Designing an antibody against TusB

An arginine stands out on one helix of the sulfurtransferase complex subunit TusB from Thalassolituus, its long, charged side chain lying beside a patch of valine, glycine and leucine. This surface is the target of the antibody Fv studied here. All structures and effects on binding are computed rather than measured, so they may be mistaken.

Target sequence: MILHQILSGKTQTLTDLSTVINPHDGLMLIGDGCYQISNRKLTAMTSNIFARTQDVDCRGLANLAQEIDLKLINDAEWVGLTLRFNKVVSWK

Starting antibody: VH: QVQLVQSGAEVKKPGSSVKVSCKASGYTFTDYDMSWVRQAPGQGLEYLGYIIPRYGFTNYNEKFKGRVTITADKSTSTAYMELSSLRSEDTAVYYCARIDKGDPVTLNIDVWGQGTMVTVSS VL: DVVMTQSPLSLPVTLGQPASISCRSSQSFTSPSRLNGINWFQQRPGQSPRRLIYKASNRASGVPDRFSGSGSGTDFTLKISRVEAEDVGVYYCMQGYYEPPTFGQGTKLEIK

Predicted structure:
Amino acid sequence: MILHQILSGKTQTLTDLSTVINPHDGLMLIGDGCYQISNRKLTAMTSNIFARTQDVDCRGLANLAQEIDLKLINDAEWVGLTLRFNKVVSWK
Amino acid sequence: QVQLVQSGAEVKKPGSSVKVSCKASGYTFTDYDMSWVRQAPGQGLEYLGYIIPRYGFTNYNEKFKGRVTITADKSTSTAYMELSSLRSEDTAVYYCARIDKGDPVTLNIDVWGQGTMVTVSS
Amino acid sequence: DVVMTQSPLSLPVTLGQPASISCRSSQSFTSPSRLNGINWFQQRPGQSPRRLIYKASNRASGVPDRFSGSGSGTDFTLKISRVEAEDVGVYYCMQGYYEPPTFGQGTKLEIK
């Protein structure tokens, strides 16, 4: 199981990810990666989707995040999350 | 057979500390997170926090942050919970509770220890 | 914190009759990941809790088929199709999705 950390809001980032992601993998939206909340591919790749609460809130994305199957987590929960996966990969 | 065996009952004075042990067997201790939950007499269940034994990472319920310390000894497959600055309202049965690893999104409990009664009285 | 509210708190039941325990949450569990955080536990007199239901409707290993869980959104139900003497105890719902995990107050099931 890999945790894929998404730091980019570019549509191509999720397109590239879709070629390598496993349904058991996790998806963590960080910074501008939180703009991926509006990308329809997001929930099709895995059910294990997370976003950093602070990054969602400061971008005004809280209402959109509530509309999809996504868990908002704080920084302590994020550290714990990374330890539940065998490998962490970042997509910039 | 998965088992969580806890240390015996304790009687403590206000202001002191208690440390409860939880010995795990029947599974790979470092593969599962361990949580602690308490039950005051005649009341419901209250979550304290968890540890990831492989790394020693802890996350505590904010209500107990600063008073609770959860540790693990990988060599003995034993988790510990220490609660400091005890008050009479800390009188409860304390359980270790294994977190199911089947879902990385949730903190669901699948196995419970037998419980340890901690009584805080003058 | 997410509040889990059980009803009834006390449930006297005649042997062989059905029992139903309700659990209501202050937050929605409509999505699959959220719903996977819904659990039910049984605590027999003098014992620690044991898992009955996980992911809202899945029976844990060794749990008789007379136990069933259901629900979505904010309303969840544990049903016992035919109550037996060994079913005496306190039943707790739990949510493990929102942090911290939280429990219902418990429902004490007794044979009348």
């Amino acid at each position: 199981m890999i945790l894929h950390q998404i730091l980019s809001g570019k549509t191509q980032t999720l397109t590239d990810l879709s070629t390598v992601i496993n349904p058991h993998d996790g998806l963590m939206l960080i910074g501008d990666g939180c703009y991926q909340i509006s990308n329809r591919k997001l929930t099709a790749m895995t059910s294990n989707i997370f976003a950093r609460t602070q990054d969602v809130d400061c971008r005004g994305l809280a209402n959109l995040a509530q509309e999809i199957d996504l868990k908002l987590i704080n920084d302590a929960e994020w550290v714990g999350l990374t330890l539940r996966f065998n490998k962490v990969v970042s997509w910039k | 057979q998965v088992q969580l065996v806890q240390s015996g009952a304790e009687v403590k004075k206000p202001g002191s500390s208690v440390k409860v042990s939880c010995k795990a067997s029947g599974y790979t201790f470092t593969d599962y997170d361990m949580s602690w939950v308490r039950q005051a007499p005649g009341q419901g269940l209250e979550y304290l926090g968890y540890i990831i034994p492989r790394y020693g990472f802890t996350n505590y319920n904010e209500k107990f942050k600063g008073r609770v310390t959860i540790t693990a000894d990988k060599s003995t497959s034993t988790a510990y919970m220490e609660l400091s600055s005890l008050r009479s309202e800390d009188t409860a049965v304390y359980y270790c509770a294994r977190i199911d690893k089947g879902d990385p999104v949730t903190l669901n409990i699948d196995v419970w220890g037998q419980g340890t009664m901690v009584t805080v009285s003058s | 914190d997410v509040v889990m509210t059980q009803s009834p708190l006390s449930l006297p039941v005649t042997l062989g009759q059905p029992a139903s325990i309700s659990c209501r949450s202050s937050q929605s569990f409509t999505s699959p990941s959220r719903l996977n955080g819904i659990n039910w536990f049984q605590q027999r007199p003098g014992q620690s809790p044991r898992r009955l239901i996980y992911k809202a409707s899945n029976r844990a290993s060794g749990v008789p088929d007379r136990f069933s869980g259901s629900g979505s959104g904010t309303d969840f139900t544990l049903k016992i199709s035919r109550v037996e003497a060994e079913d005496v105890g306190v039943y707790y719902c739990m949510q493990g999705y929102y942090e911290p995990p939280t429990f219902g107050q418990g429902t004490k099931l007794e044979i009348k």

Antibody residues carry H: for the heavy chain or L: for the light chain, and target residues have no prefix. Numbering runs sequentially along each chain and follows no antibody scheme.

At the start, that arginine, R84, forms a salt bridge with H:D33 and hydrogen bonds with the CDR-H3 backbone. CDR-H2 covers V79, G80 and L83, while the light chain meets S47, D69, L70, K71 and E77. Each design is made from, and compared with, the best so far, called the parent.

1. Q: What happens with H:L107I in CDR-H3 and L:Y97E in CDR-L3? A: The modelled interaction gets much weaker. In the parent, H:L107 only grazes R84, whereas L:Y97 lies against K71 and hydrogen bonds to it and to the L70 backbone. The variant cannot be placed reliably. Although glutamate might seem a natural partner for lysine, losing the ring may cost more than the charge offers; H:L107I could also contribute.

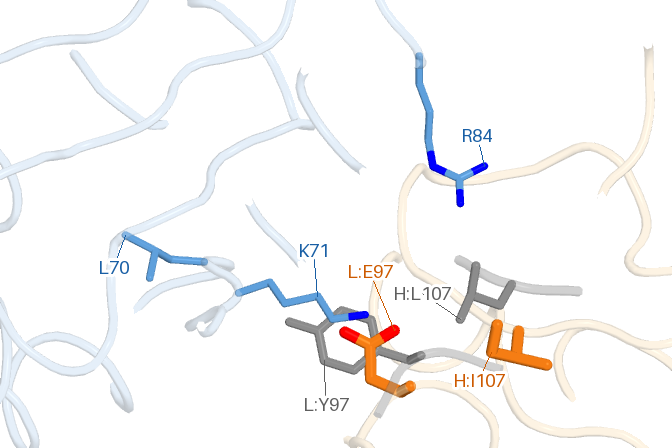
L:Y97E and H:L107I near L70, K71 and R84, with old side chains gray, new ones orange and target residues blue. Only one of the repeated predictions is pictured each time, with dashes for its possible hydrogen bonds; the description keeps to bonds found in a majority of the models.

2. Q: How do H:Y55L in CDR-H2 and L:S33N in CDR-L1 fare? A: The design ranks lower. H:Y55 rests on L83 in the parent, and L:S33 hydrogen bonds to D69 and the S47 backbone. The new contacts are too uncertain to describe. Leucine may cover L83 less well, or asparagine may be too long for the serine's niche.

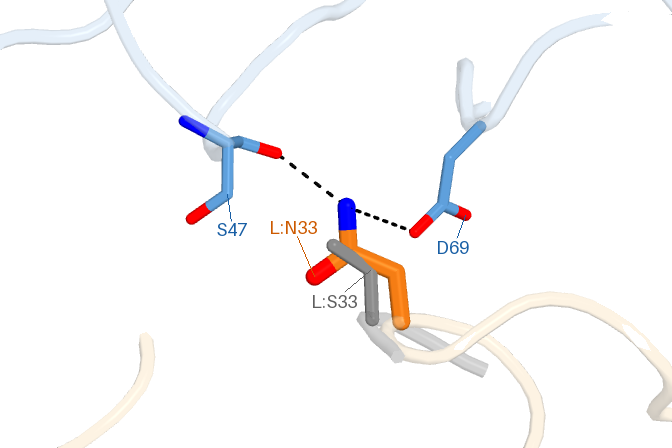
L:S33N with target residues S47 and D69.

3. Q: What do H:P53T and H:F57Y do together in CDR-H2? A: They are predicted to be neutral, and the parent stays. Neither residue at H:53 holds a contact with the target. Tyrosine keeps the phenylalanine's contacts with V79, G80 and L83 and adds a hydrogen bond to the A76 backbone. Elsewhere, CDR-H3 gains some contacts and loses others. An extra hydrogen bond need not bring a net gain.

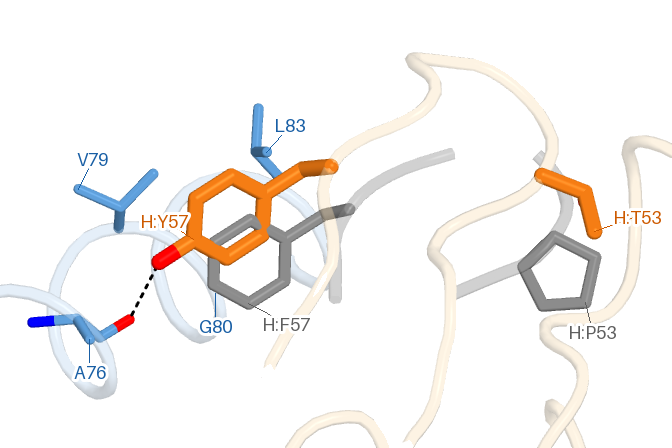
H:F57Y and H:P53T with A76, V79, G80 and L83.

4. Q: What follows from H:Y55V with H:V105D? A: The pair is computed to be strongly unfavorable. The parent's H:V105, in CDR-H3, nestles against N48 and F50 while its backbone bonds to K71. No dependable arrangement emerges for the variant. Burying aspartate beside F50 would probably be costly, though the smaller valine at H:55 may also leave L83 uncovered.

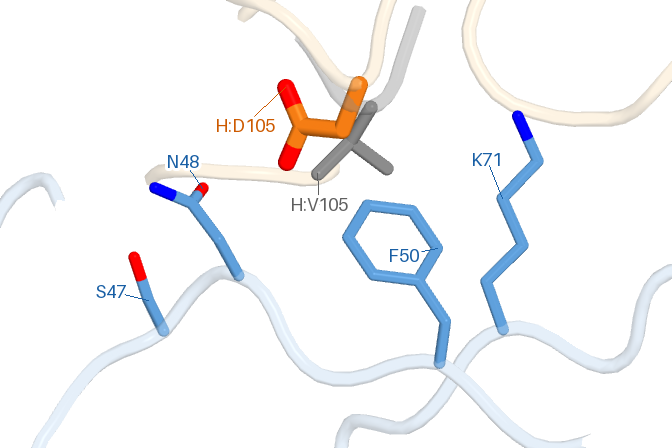
H:V105D with target residues S47, N48, F50 and K71.

5. Q: How about H:F57Q with L:P32R in CDR-L1? A: This design ranks far lower. H:F57 normally spans V79, G80 and L83, and L:P32 just brushes D69; the position of the altered antibody is uncertain. Glutamine plausibly suits that nonpolar patch poorly, and replacing proline could loosen the light-chain loop, whatever attraction arginine has for D69.

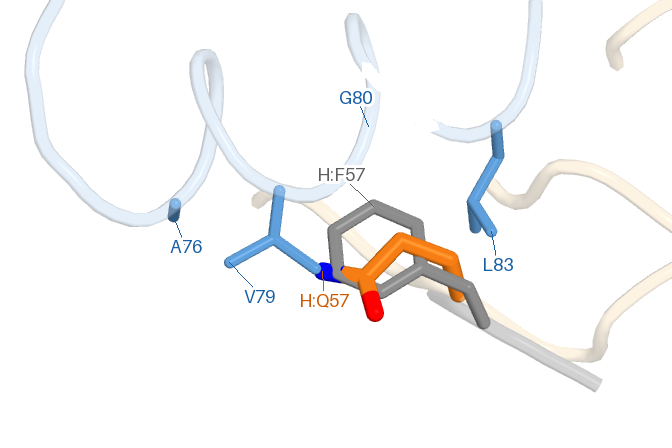
H:F57Q beside A76, V79, G80 and L83.

6. Q: What if H:F57V is paired with L:Y97E? A: The combination is predicted to be highly deleterious. It removes the rings lying on the G80 patch and on K71, and yields no trustworthy complex. Valine is hydrophobic but may be too short to span the patch. L:Y97E also appears in design 1, which makes it suspect without isolating its effect.

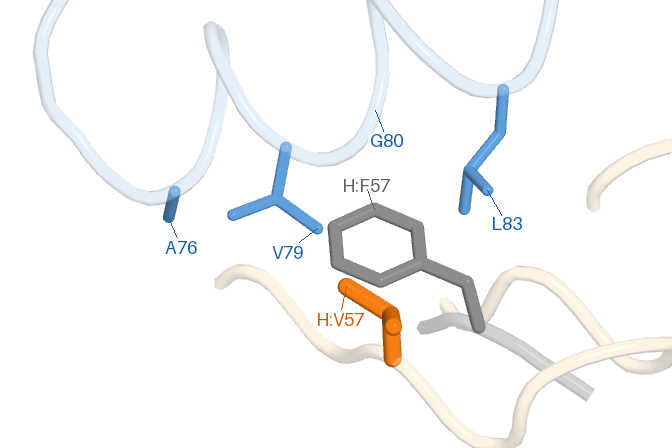
H:F57V beside A76, V79, G80 and L83.

7. Q: What comes of H:N108D in CDR-H3 and L:N36G in CDR-L1? A: The modelled interaction gets stronger, and this design becomes the parent. Neither position touches the target consistently, before or after. H:P104 gains contact with M1 and R84 while leaving N48, H:V105 meets F85 but loses its backbone bond to K71, and L:S31 stops resting against D69. The loops may settle differently, but the same shifts occur in the neutral design 3, so they do not explain the gain.

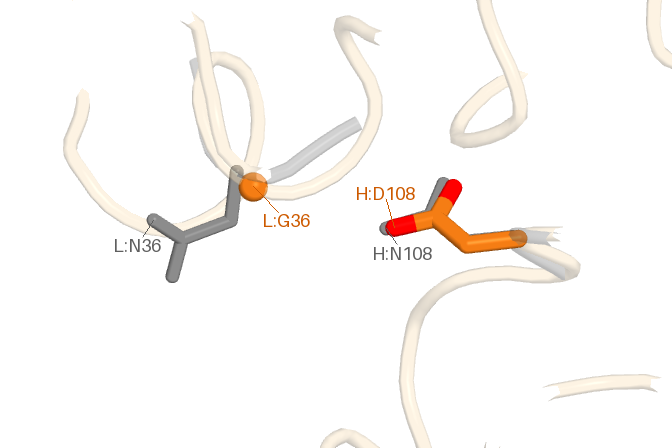
H:N108D and L:N36G, with the old antibody laid onto the new pose and no target residue near enough to draw.

8. Q: What does H:K101N do alone in CDR-H3? A: The design ranks about the same and is not kept. Lysine has no lasting target contact, and asparagine only skims R84. The antibody shifts, reversing the contact changes at H:P104 and H:V105 from design 7, and L:T30 gains a hydrogen bond to the L70 backbone. These exchanges appear to balance out.

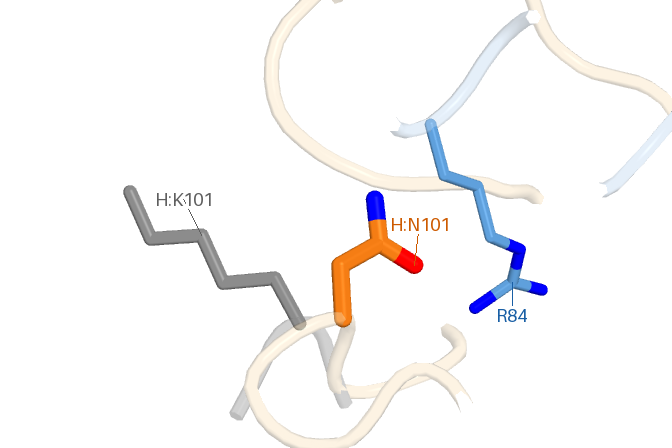
H:K101N near R84, with the old antibody laid onto the new pose.

9. Q: What is the effect of H:D103N in the same loop? A: It is predicted to be beneficial and is carried forward. Neither aspartate nor asparagine engages the target steadily, and the new contact lies elsewhere, a hydrogen bond from L:S33 to the N48 backbone. Removing a charge next to H:P104 may make the loop easier to bury, although the contacts do not establish this.

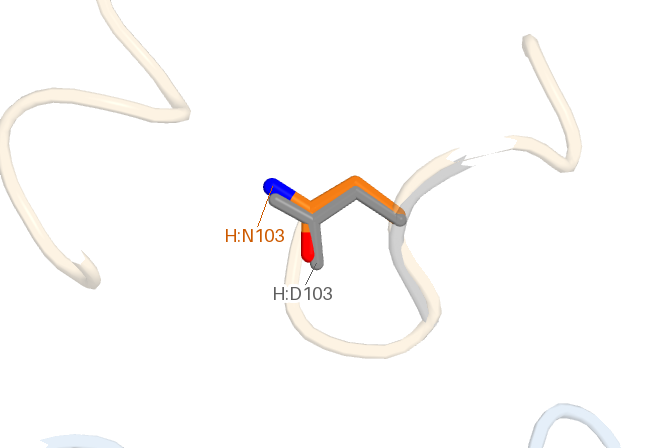
H:D103N, with no target residue near enough to draw.

10. Q: How does the parent respond to H:F57H and H:T106E? A: The modelled interaction becomes far weaker. In this parent H:F57 covers A76, V79, G80 and L83, and H:T106 in CDR-H3 makes only glancing contact with R84. The variant has no reliable placement. Histidine may be too small and polar for the patch, or glutamate may disturb CDR-H3 despite the nearby arginine.

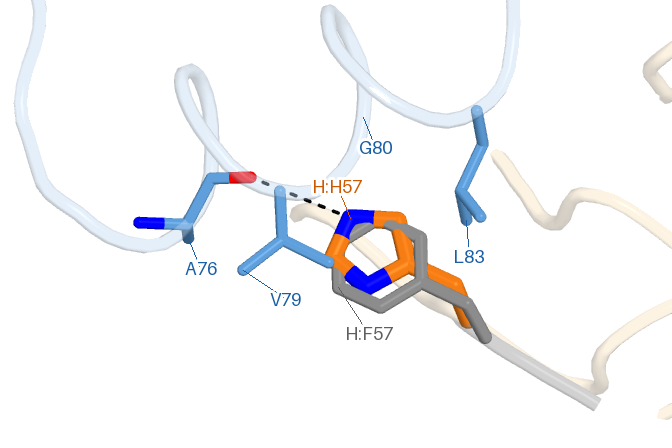
H:F57H beside A76, V79, G80 and L83.

11. Q: What about L:Y98F and L:E99P in CDR-L3? A: Together they are computed to be unfavorable. Tyrosine leans on K71, which phenylalanine hardly reaches. Proline keeps contact with E77 and removes the close approach of two negative charges. Meanwhile R84 loses a hydrogen bond from H:Y50 and regains bonds with H:D33 and H:T106. Looser contact with K71 or a stiffened loop may outweigh any relief from repulsion.

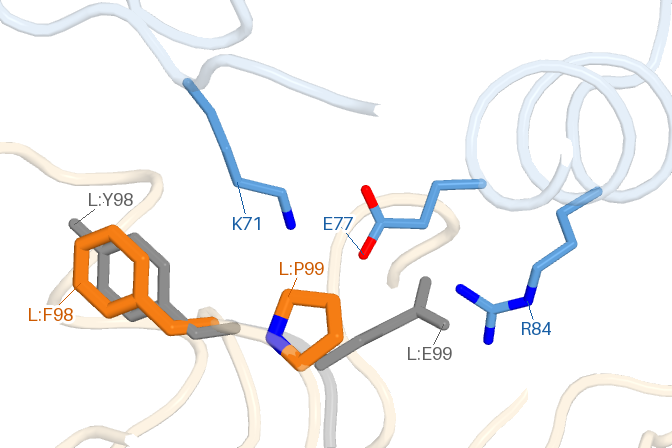
L:E99P and L:Y98F with K71, E77 and R84.

12. Q: What happens when H:D33S in CDR-H1 accompanies H:K101N? A: The design ranks higher, and both substitutions pass into the parent. By now H:D33 only grazes R84, as does the serine replacing it, and H:101 has no steady contact in either form. The contacts therefore leave the gain unexplained. The neutral result for H:K101N in design 8 points toward serine, but that parent differs and the two may act together.

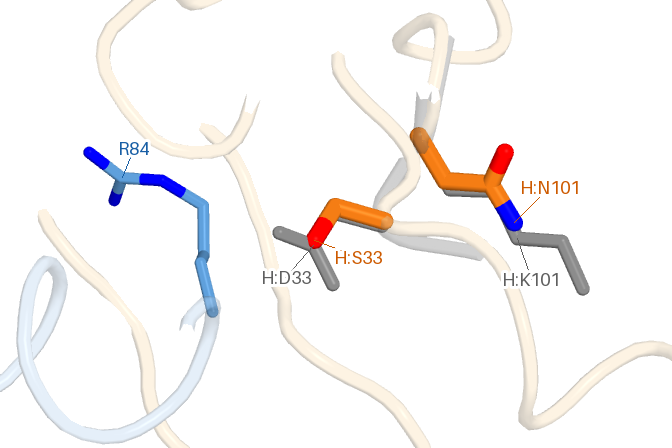
H:D33S and H:K101N with target residue R84.

13. Q: How does L:E99D fare? A: It is predicted to be deleterious. Both acids touch E77 and place a negative charge near it, so the contacts show no clear cause. The shorter aspartate may keep the repulsion while fitting less comfortably. Proline in design 11 also lacks glutamate's reach, though it comes with another substitution.

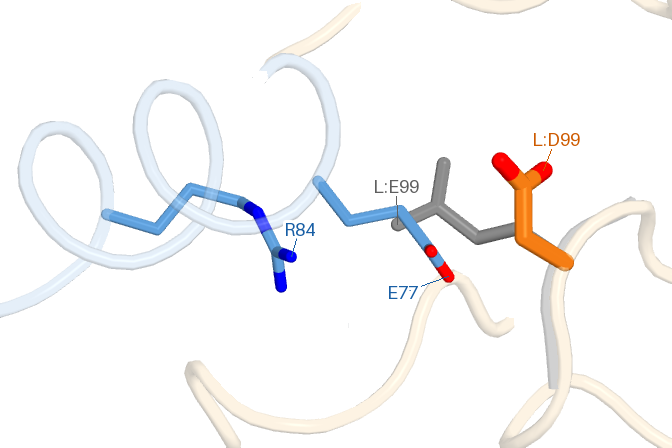
L:E99D with target residues E77 and R84.

14. Q: What results from H:Y50R in CDR-H2 with L:Y97H? A: The design ranks far below the parent. There, H:Y50 hydrogen bonds to R84, and L:Y97 lies along K71 and bonds to it through the backbone. The new complex is too uncertain to read. An arginine facing R84 would be expected to repel it, and histidine offers K71 a smaller ring; either could matter.

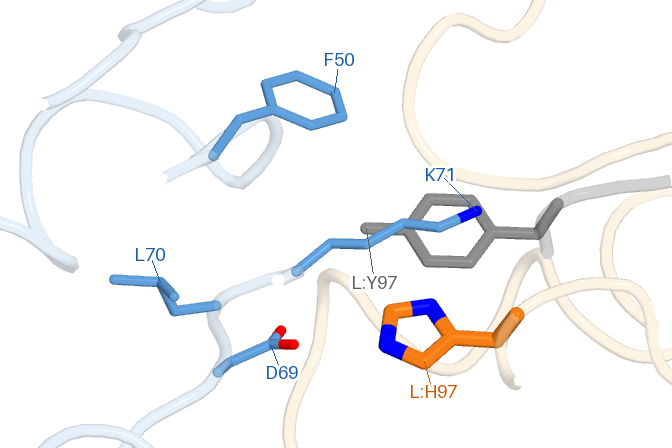
L:Y97H with target residues F50, D69, L70 and K71.

15. Q: What does H:F57M do on its own? A: The modelled interaction gets much weaker. Methionine retains contact with V79 but gives up G80 and L83. The antibody shifts: H:I52 reaches G80 and CDR-H3 regains contacts with N48 and K71, but its contacts from H:P104 to M1 and H:V105 to F85 disappear, as does the H:Y50 bond to R84. Glycine leaves a flat opening on a helix, which a ring probably covers better than a flexible chain.

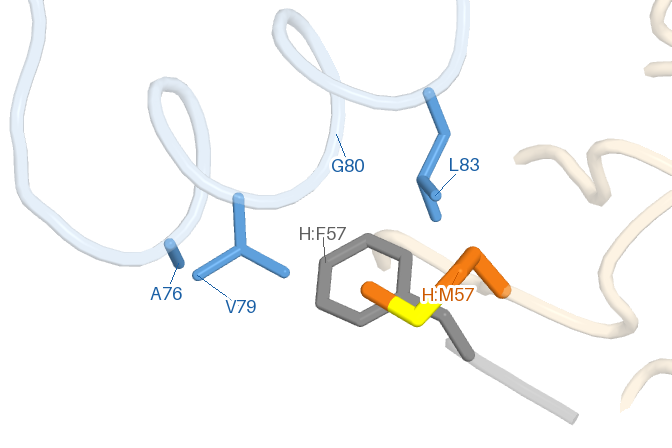
H:F57M beside A76, V79, G80 and L83.

16. Q: What is the effect of H:P104Q with L:Y98E? A: The pair is computed to be unfavorable. Glutamine preserves proline's contacts with M1, R84 and F85, including the backbone hydrogen bond to R84. Glutamate touches K71 as tyrosine does, without forming a salt bridge. These unchanged contacts do not explain the decline, which may reflect the loss of proline's rigidity or of tyrosine's broad face.

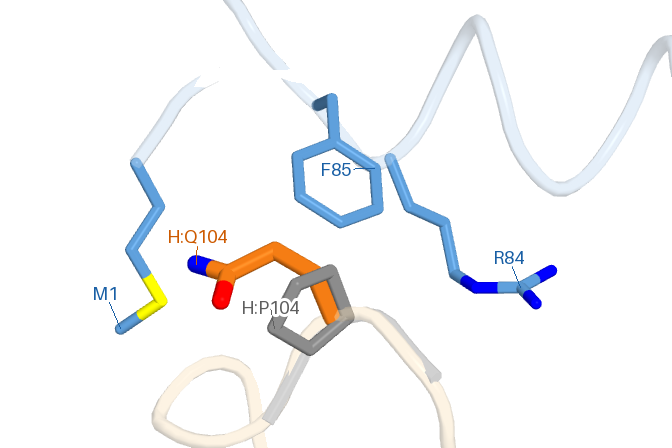
H:P104Q with target residues M1, R84 and F85.

17. Q: What does H:F57Y do on its own? A: The design ranks lower. As in design 3, tyrosine keeps V79, G80 and L83 and adds a hydrogen bond to the A76 backbone. That bond may fail to repay the cost of taking the hydroxyl out of water. The earlier neutral result involves H:P53T and a different parent, so the balance may depend on context.

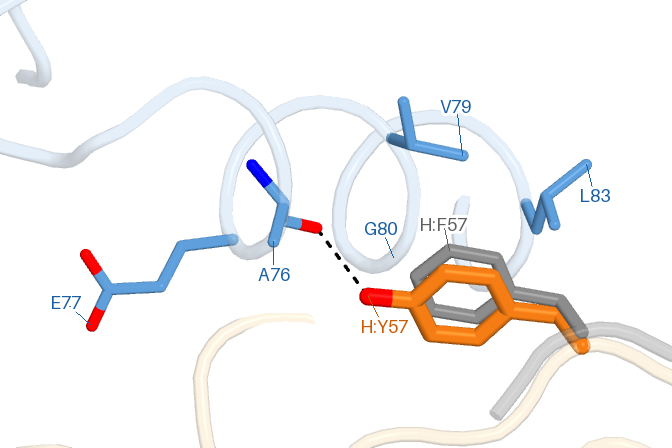
H:F57Y beside A76, E77, V79, G80 and L83.

The best design overall is design 12, which carries H:D33S, H:K101N, H:D103N, H:N108D and L:N36G. It ranks far higher than the start, and its interface is predicted with confidence.

Final antibody: VH: QVQLVQSGAEVKKPGSSVKVSCKASGYTFTDYSMSWVRQAPGQGLEYLGYIIPRYGFTNYNEKFKGRVTITADKSTSTAYMELSSLRSEDTAVYYCARIDNGNPVTLDIDVWGQGTMVTVSS VL: DVVMTQSPLSLPVTLGQPASISCRSSQSFTSPSRLGGINWFQQRPGQSPRRLIYKASNRASGVPDRFSGSGSGTDFTLKISRVEAEDVGVYYCMQGYYEPPTFGQGTKLEIK

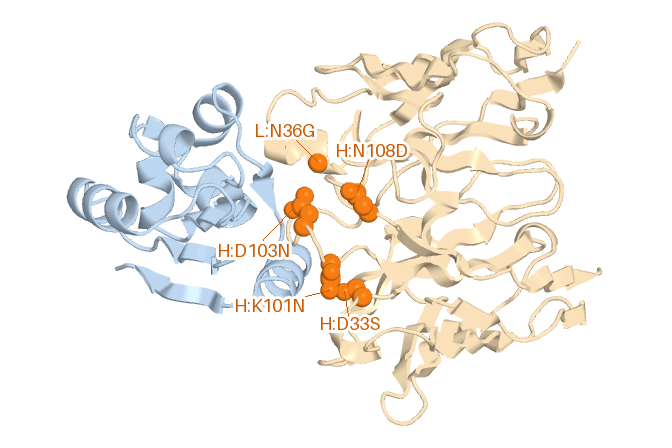
The whole final complex, with the target pale blue, the antibody pale orange and side chains that differ from the start as orange spheres.

What, then, does TusB want from a binder? Most clearly, the predictions favor a flat, nonpolar ring over V79, G80 and L83. Phenylalanine at H:57 outranks both methionine and tyrosine in direct comparisons, while H:I52 and H:Y55 help cover L83. In CDR-H3, the favored design sets compact nonpolar residues against the target, with H:P104 on M1, R84 and F85, and H:V105 on N48, F50 and F85. R84 is held by hydrogen bonds from H:Y50 and the H:P104 backbone, with H:L107 alongside, and appears to need no salt bridge.

On the light chain, the predictions favor tyrosines at L:97 and L:98 against K71, small polar serines at L:31 and L:33 for D69, S47 and N48, and glutamate over aspartate at L:99. L:R34, which is never varied, supplies a salt bridge to D69. Most of these preferences rest on paired substitutions or on modelled contacts alone, so they are less certain than the one at H:57.

The predictions argue against shrinking the contacting rings, putting charge on the nonpolar patches, or adding an acid merely because a lysine or arginine is near. They favor keeping the central contacts and adjusting neighboring loop positions that have little or no contact with the target, which is where all the retained substitutions lie.